Target, a MarR family transcriptional regulator from Gammaproteobacteria: MAKKAKPKIDWGPMGAFVIPKALMAHPDFRDLSPSALKVLMVLGYQLNGRNNGDLSATHVMLQEWGGMAEATLSKALKELQERNLIVKTRTNYKGRDGARCALYAVTWAPIDECPGKMLESSPTVTAPRKLTL

Starting minibinder: DDDDDDDDDDFDYIIINFYKGFDKKKGKKKYKLVIRIVNKNGDVYVVVFETDNIDYIFEFAYSFFKNVRDFKLQ

Backbone model:
Amino acid sequence: MAKKAKPKIDWGPMGAFVIPKALMAHPDFRDLSPSALKVLMVLGYQLNGRNNGDLSATHVMLQEWGGMAEATLSKALKELQERNLIVKTRTNYKGRDGARCALYAVTWAPIDECPGKMLESSPTVTAPRKLTL
Amino acid sequence: DDDDDDDDDDFDYIIINFYKGFDKKKGKKKYKLVIRIVNKNGDVYVVVFETDNIDYIFEFAYSFFKNVRDFKLQ
């Protein structure tokens, strides 16, 4: 929505992604394919300090980020999970009453409670993964 | 002189902000990536990349992350 009409270029922030040095140095991150990195950035921009576990990356969402073919997106999400950079916190569901997309958490931060999202994972006090080389 | 060993270990984290906008004069979408590199002293260095093509944003980010070991704060 073009409701940010004050500036001459109506800049709308899409989010902020905080990346620790240990992540940037880790081979699991550095060796990511370009598509997997894009998807990780899309997931990371959603983080707000209390929603790790409620992150999503659907084909529709990727339209705001220049698009991505569905097969490429699926492969990117698989790559991120295989490298243990994200974990799935809710499986996707399709039914008569609608659909719910899969949800994810990044592994270098604690998983948050995310009330109302019906996560299949419990919240954690510490990150599921320690980033060491 | 050359502090590559220390400079690579000096920063603590980065913050990447992504912005989307519209240039009404040219009728084109605009995209901006702002990378804030935070060192251990709390100093912040800022890199800004602006483009008409959102794919260049992700190409820039990809290249930045591939070369982060060689990054030096100025």

The site combines an extended stretch of the target, around F17 to K21, with a helical surface. The binder's first strand pairs with that stretch through backbone hydrogen bonds. Its helix lies across the target's M24, F29, L37, M41 and W65, a hydrophobic patch bordered by charged residues such as R30 and E64.

All structures and binding effects here are computed, and none has been measured. Each candidate carries one binder mutation and is compared with the baseline, the best design up to that point.

## Candidate 1: Y62R

Q: What happens when Y62R puts a positive charge on the binder's helix?

A: The modelled interaction stays about the same. Arginine rests against the target's P34 and L37 as tyrosine does, perhaps because its aliphatic stem can stand in for the ring. Contacts along the binder's first strand also rearrange, but the starting design remains the baseline.

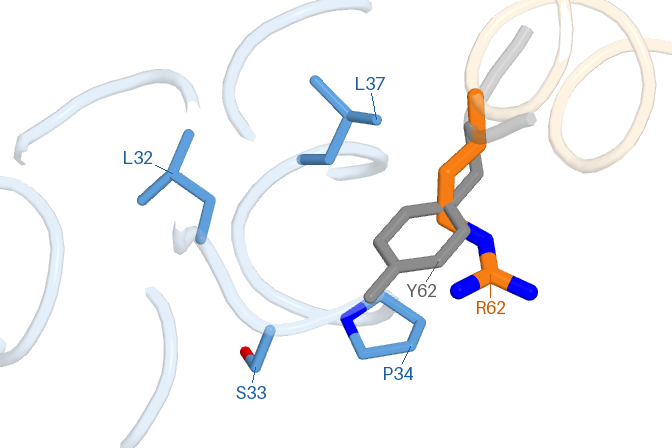
Y62R beside the target's P34 and L37, with the old side chain in gray, the new one in orange and target residues in blue. In every panel, a dashed line is a polar contact in that particular model; the text follows the consensus of the predictions, so the two can differ.

## Candidate 2: R69L

Q: Farther along the helix, how does R69L fare?

A: It is favored by the calculation. The binder's R69 sits close to the target's R30, one positive charge beside another. Leucine removes that pairing and nestles against the target's K21, A25 and R30. Relief of repulsion and added nonpolar contact probably both contribute.

Elsewhere, the binder's K20 gains a salt bridge to the target's E64, while the backbone at binder positions 65 and 66 loses hydrogen bonds to R30, and binder V68 leaves target M24. R69L joins the baseline.

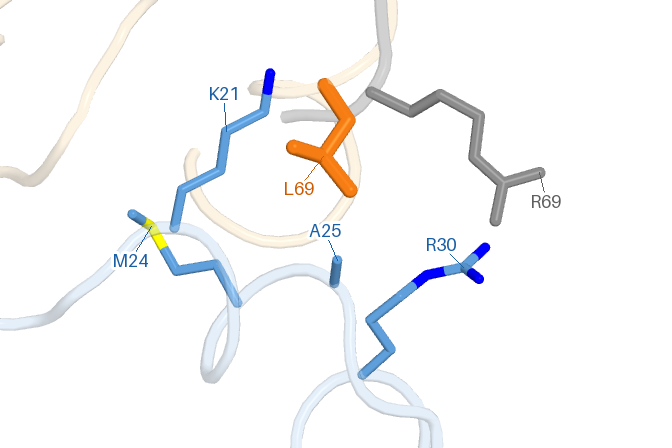
R69L among the target's K21, M24, A25 and R30.

## Candidate 3: K24E

Q: Does reversing a charge in a binder loop with K24E matter?

A: The calculation sees little difference. Lysine only grazes the target's K8, and glutamate lies against its P7 instead, while the salt bridge from binder K20 disappears. Neither charge has a steady partner at position 24. The baseline keeps lysine.

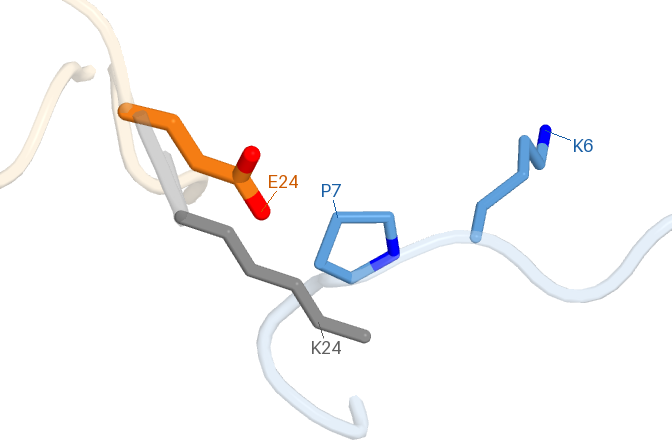
K24E near the target's K6 and P7.

## Candidate 4: K30M

Q: What does K30M do on the binder's second strand?

A: Predicted binding is essentially unchanged, and the mutation is left out. Methionine meets the target's I9 and W11 just as lysine does, suggesting that this contact relies on a long side chain more than a charged tip.

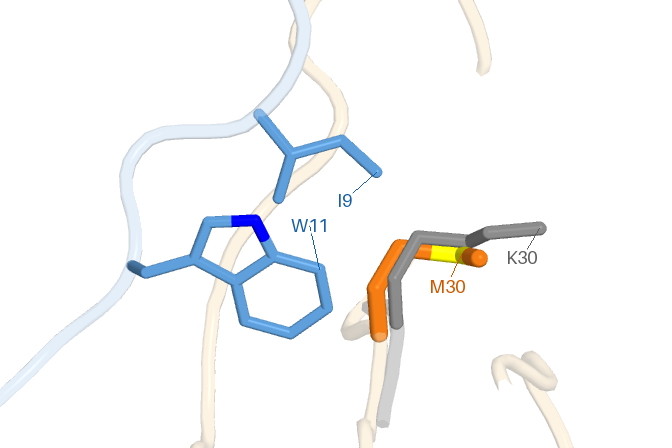
K30M with the target's I9 and W11.

## Candidate 5: I14V

Q: How does the binder's first strand respond to the smaller side chain of I14V?

A: The calculation is indifferent. Valine preserves the backbone hydrogen bond to the target's I19 and the contact with I19 and M24, so isoleucine's extra carbon seems dispensable. The baseline retains I14.

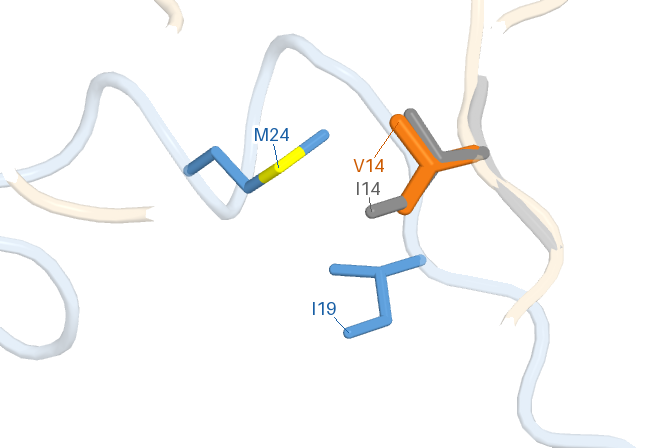
I14V next to the target's I19 and M24.

## Candidate 6: Y62F

Q: What if Y62F removes the hydroxyl from this helix residue?

A: The modelled interaction holds level. The ring still covers the target's P34 and L37, and the hydroxyl has no evident partner to lose. Tyrosine stays.

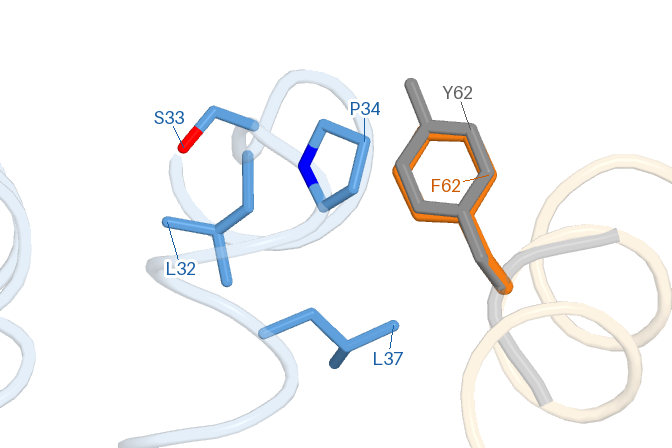
Y62F alongside the target's P34 and L37.

## Candidate 7: K30R

Q: Does the calculation distinguish between positive side chains in K30R?

A: Hardly, and the baseline stands. Arginine lies against the target's I9 and W11, as lysine and methionine do. All three offer a long, flexible chain, which may explain their similar results.

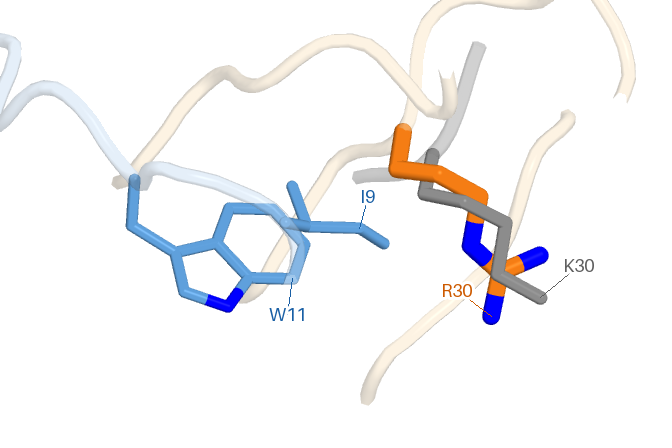
K30R by the target's I9 and W11.

## Candidate 8: D12W

Q: What comes of D12W, a large aromatic at the start of the binder's first strand?

A: It is expected neither to help nor to hurt. Position 12 holds the target's K21 through a hydrogen bond between backbones, which either residue can supply. Nearby contacts shuffle, but tryptophan adds none of its own and is not adopted.

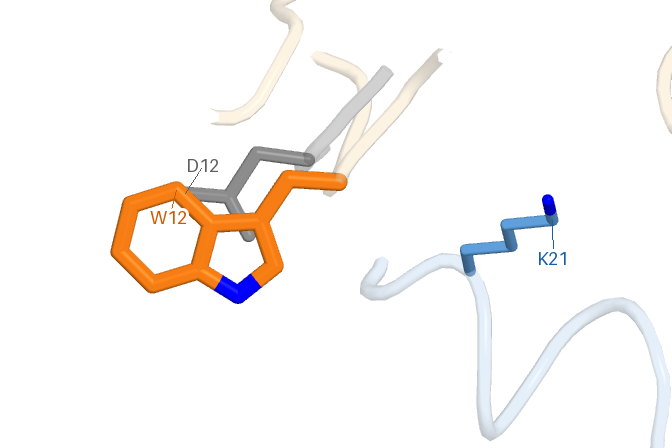
D12W opposite the target's K21.

## Candidate 9: K20I

Q: How does K20I, a branched hydrophobic residue in the same strand, compare?

A: It comes out about even. Isoleucine keeps the backbone bond to the target's G12 but gives up contact with its M14, along with the salt bridge and hydrogen bond to E64. These apparently contribute little overall, though the baseline keeps K20.

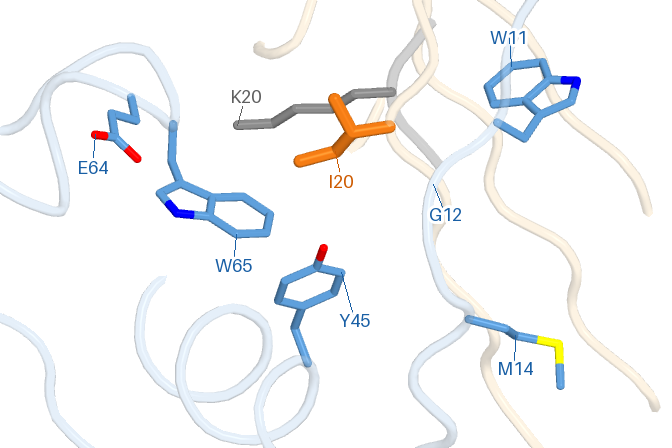
K20I with the target's G12, M14 and E64 among the surrounding residues.

## Candidate 10: Y19F

Q: One position earlier, what is the effect of Y19F?

A: The modelled interaction is much as before. Tyrosine touches the target's W11, G12 and P13, whereas phenylalanine touches W11 and M14. The ring seems able to settle in more than one way, and Y19 remains.

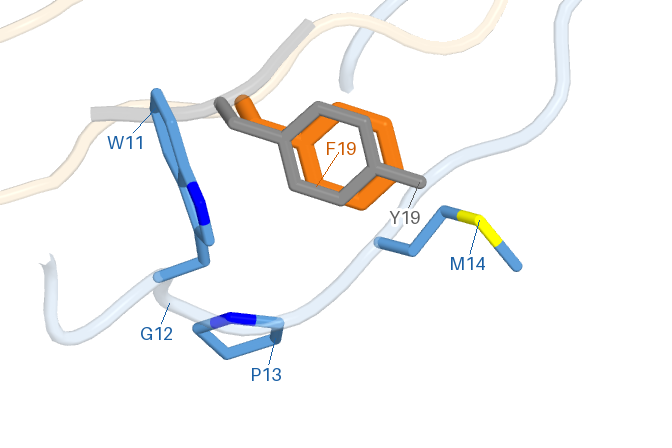
Y19F near the target's W11, G12, P13 and M14.

## Candidate 11: F22Y

Q: And if F22Y adds a hydroxyl farther along the strand?

A: The calculation shows no real preference. Phenylalanine only brushes the target's K8, I9 and D10. With tyrosine, a backbone hydrogen bond to D10 forms while binder K20 loses its salt bridge. The baseline is unchanged.

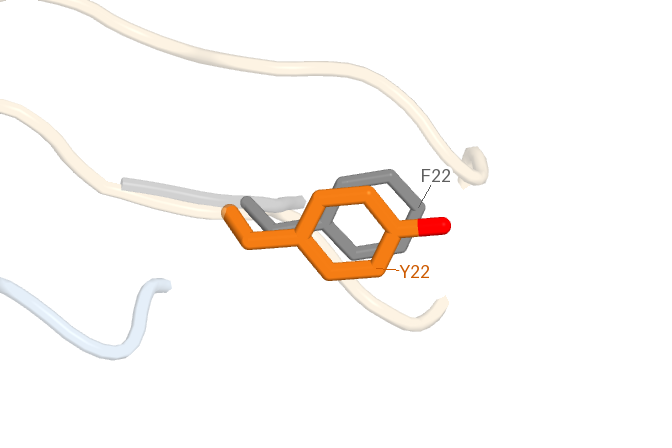
F22Y, with no target residue close enough to be drawn.

## Candidate 12: F11V

Q: What follows when F11V shrinks a side chain in the loop before the strand?

A: Predicted binding stays about level. Phenylalanine leans on the target's K21 and M24, which valine scarcely reaches, so a visible contact need not be an important one. F11 is retained.

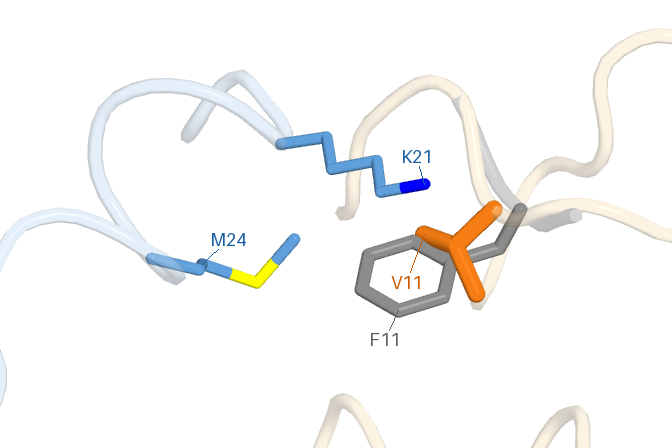
F11V facing the target's K21 and M24.

## Candidate 13: K20N

Q: How does a short polar residue, introduced by K20N, perform?

A: The calculation rates it much like the baseline, which keeps lysine. Asparagine maintains the backbone bond to the target's G12 and contact with M14, but loses E64. As with isoleucine, the salt bridge appears expendable.

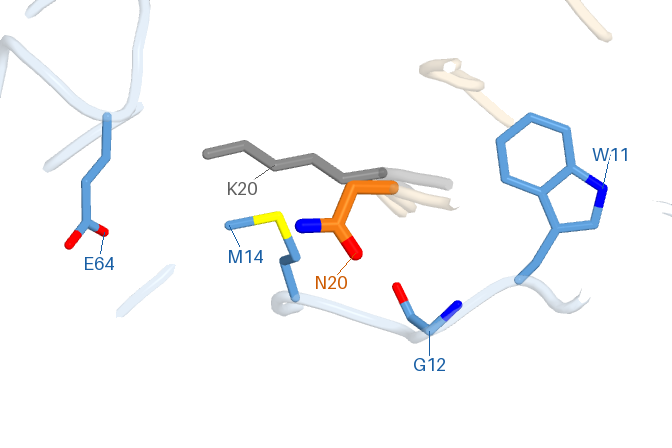
K20N amid the target's W11, G12, M14 and E64.

## Candidate 14: I14L

Q: Does moving a side-chain branch with I14L make a difference?

A: No appreciable change is predicted. Leucine loses side-chain contact with the target's I19 but keeps the backbone bond and still touches M24. Those shared features may be why isoleucine, valine and leucine all serve. I14 stays.

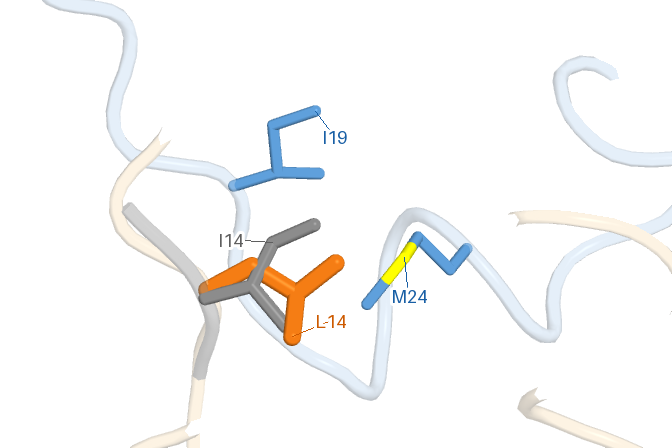
I14L against the target's I19 and M24.

## Candidate 15: F65I

Q: Back on the binder's helix, how does F65I fare?

A: The modelled interaction gets weaker. Phenylalanine spans the target's I19, M24, F29 and L37, while isoleucine no longer reaches I19. The binder's I16 also loses the target's Y45, and binder K20 its salt bridge, but both losses occur in neutral candidates too. The likelier cause is poorer filling of this hydrophobic hollow, and the baseline keeps F65.

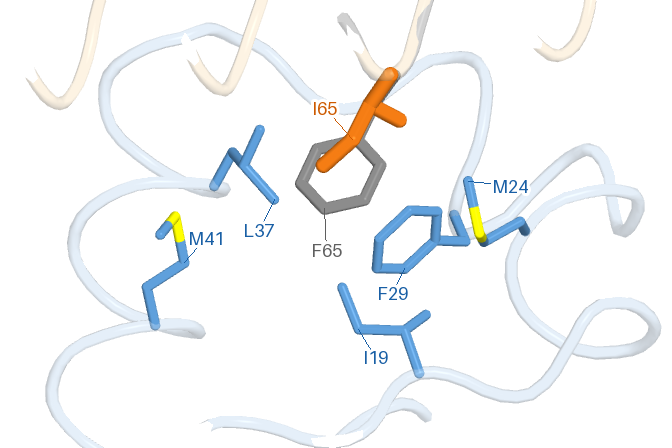
F65I surrounded by the target's I19, M24, F29, L37 and M41.

## Candidate 16: F18M

Q: What happens when F18M trades a ring for a flexible chain in the binder's first strand?

A: The mutation is expected to help. Phenylalanine contacts the target's M14, Y45 and W65. Methionine keeps Y45 and W65 and reaches M41, giving up M14 and the backbone bond to it.

The binder also shifts on the target: its I16 moves from Y45 to F17, its K20 meets W65, and its Y19 leaves W11 and P13. Methionine's flexibility may allow a better fit against the helical surface, although the gain cannot be assigned to any one contact. F18M joins R69L in the baseline.

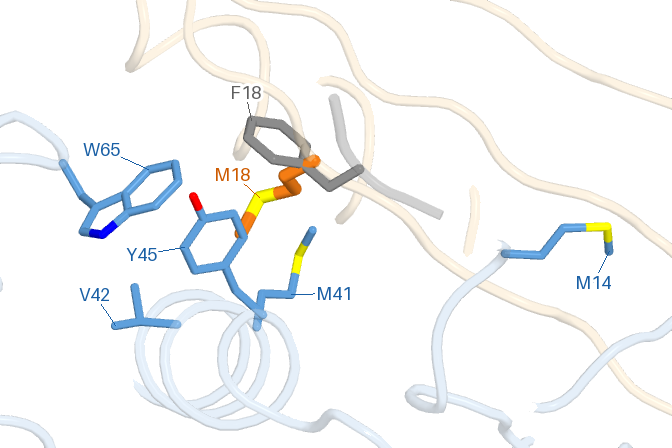
F18M with the target's M14, M41, V42, Y45 and W65.

## Candidate 17: Y19E

Q: In this new pose, what does the negative charge of Y19E do?

A: The calculation registers little change. Neither tyrosine nor glutamate makes lasting contact with the target, which probably explains the tolerance. The mutation is not carried forward.

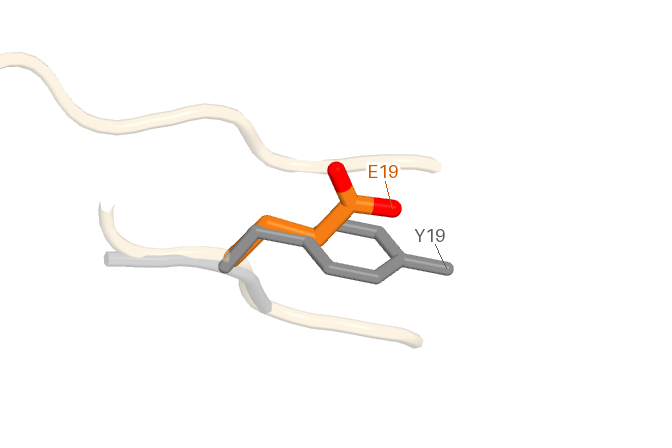
Y19E, with no target residue near enough to be shown.

## The resulting design

The best design combines R69L and F18M. The calculation favors it by a large margin over the start, and its interface is predicted with confidence.

Final sequence: DDDDDDDDDDFDYIIINMYKGFDKKKGKKKYKLVIRIVNKNGDVYVVVFETDNIDYIFEFAYSFFKNVLDFKLQ

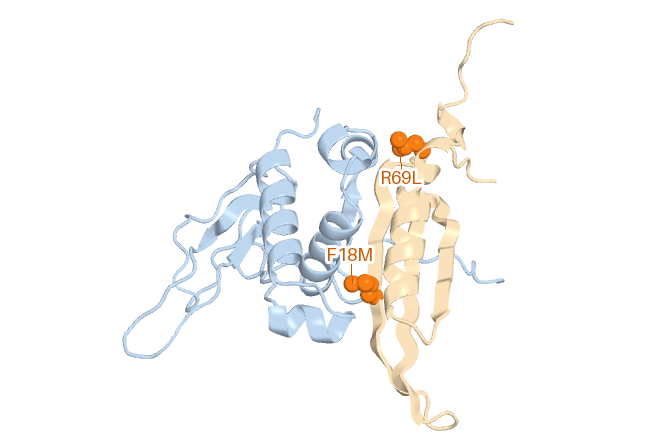
The final complex, with the target in pale blue, the binder in pale orange and the side chains changed by R69L and F18M as orange spheres.

## What this target wants

The predictions favor a paired strand next to a well-fitted hydrophobic surface. Binder positions 12, 14 and 16 bond through their backbones to the target's K21, I19 and F17, and position 14 accepts several aliphatic side chains. Binder I16, I54, F58 and A61 also make nonpolar contacts, though their preferences are untested.

The clearest predicted preferences are at binder positions 18, 65 and 69. Flexible methionine suits position 18, against the target's M41, Y45 and W65. A large aromatic, phenylalanine, suits position 65, among the target's I19, M24, F29 and L37. Nonpolar leucine suits position 69, beside the target's K21, M24 and A25.

The predictions argue against a positive charge at binder position 69, near the target's R30, and against shrinking the binder's F65 to isoleucine. The mutations tried at binder positions 11, 12, 14, 19, 20, 22, 24, 30 and 62 offer little computed gain or loss.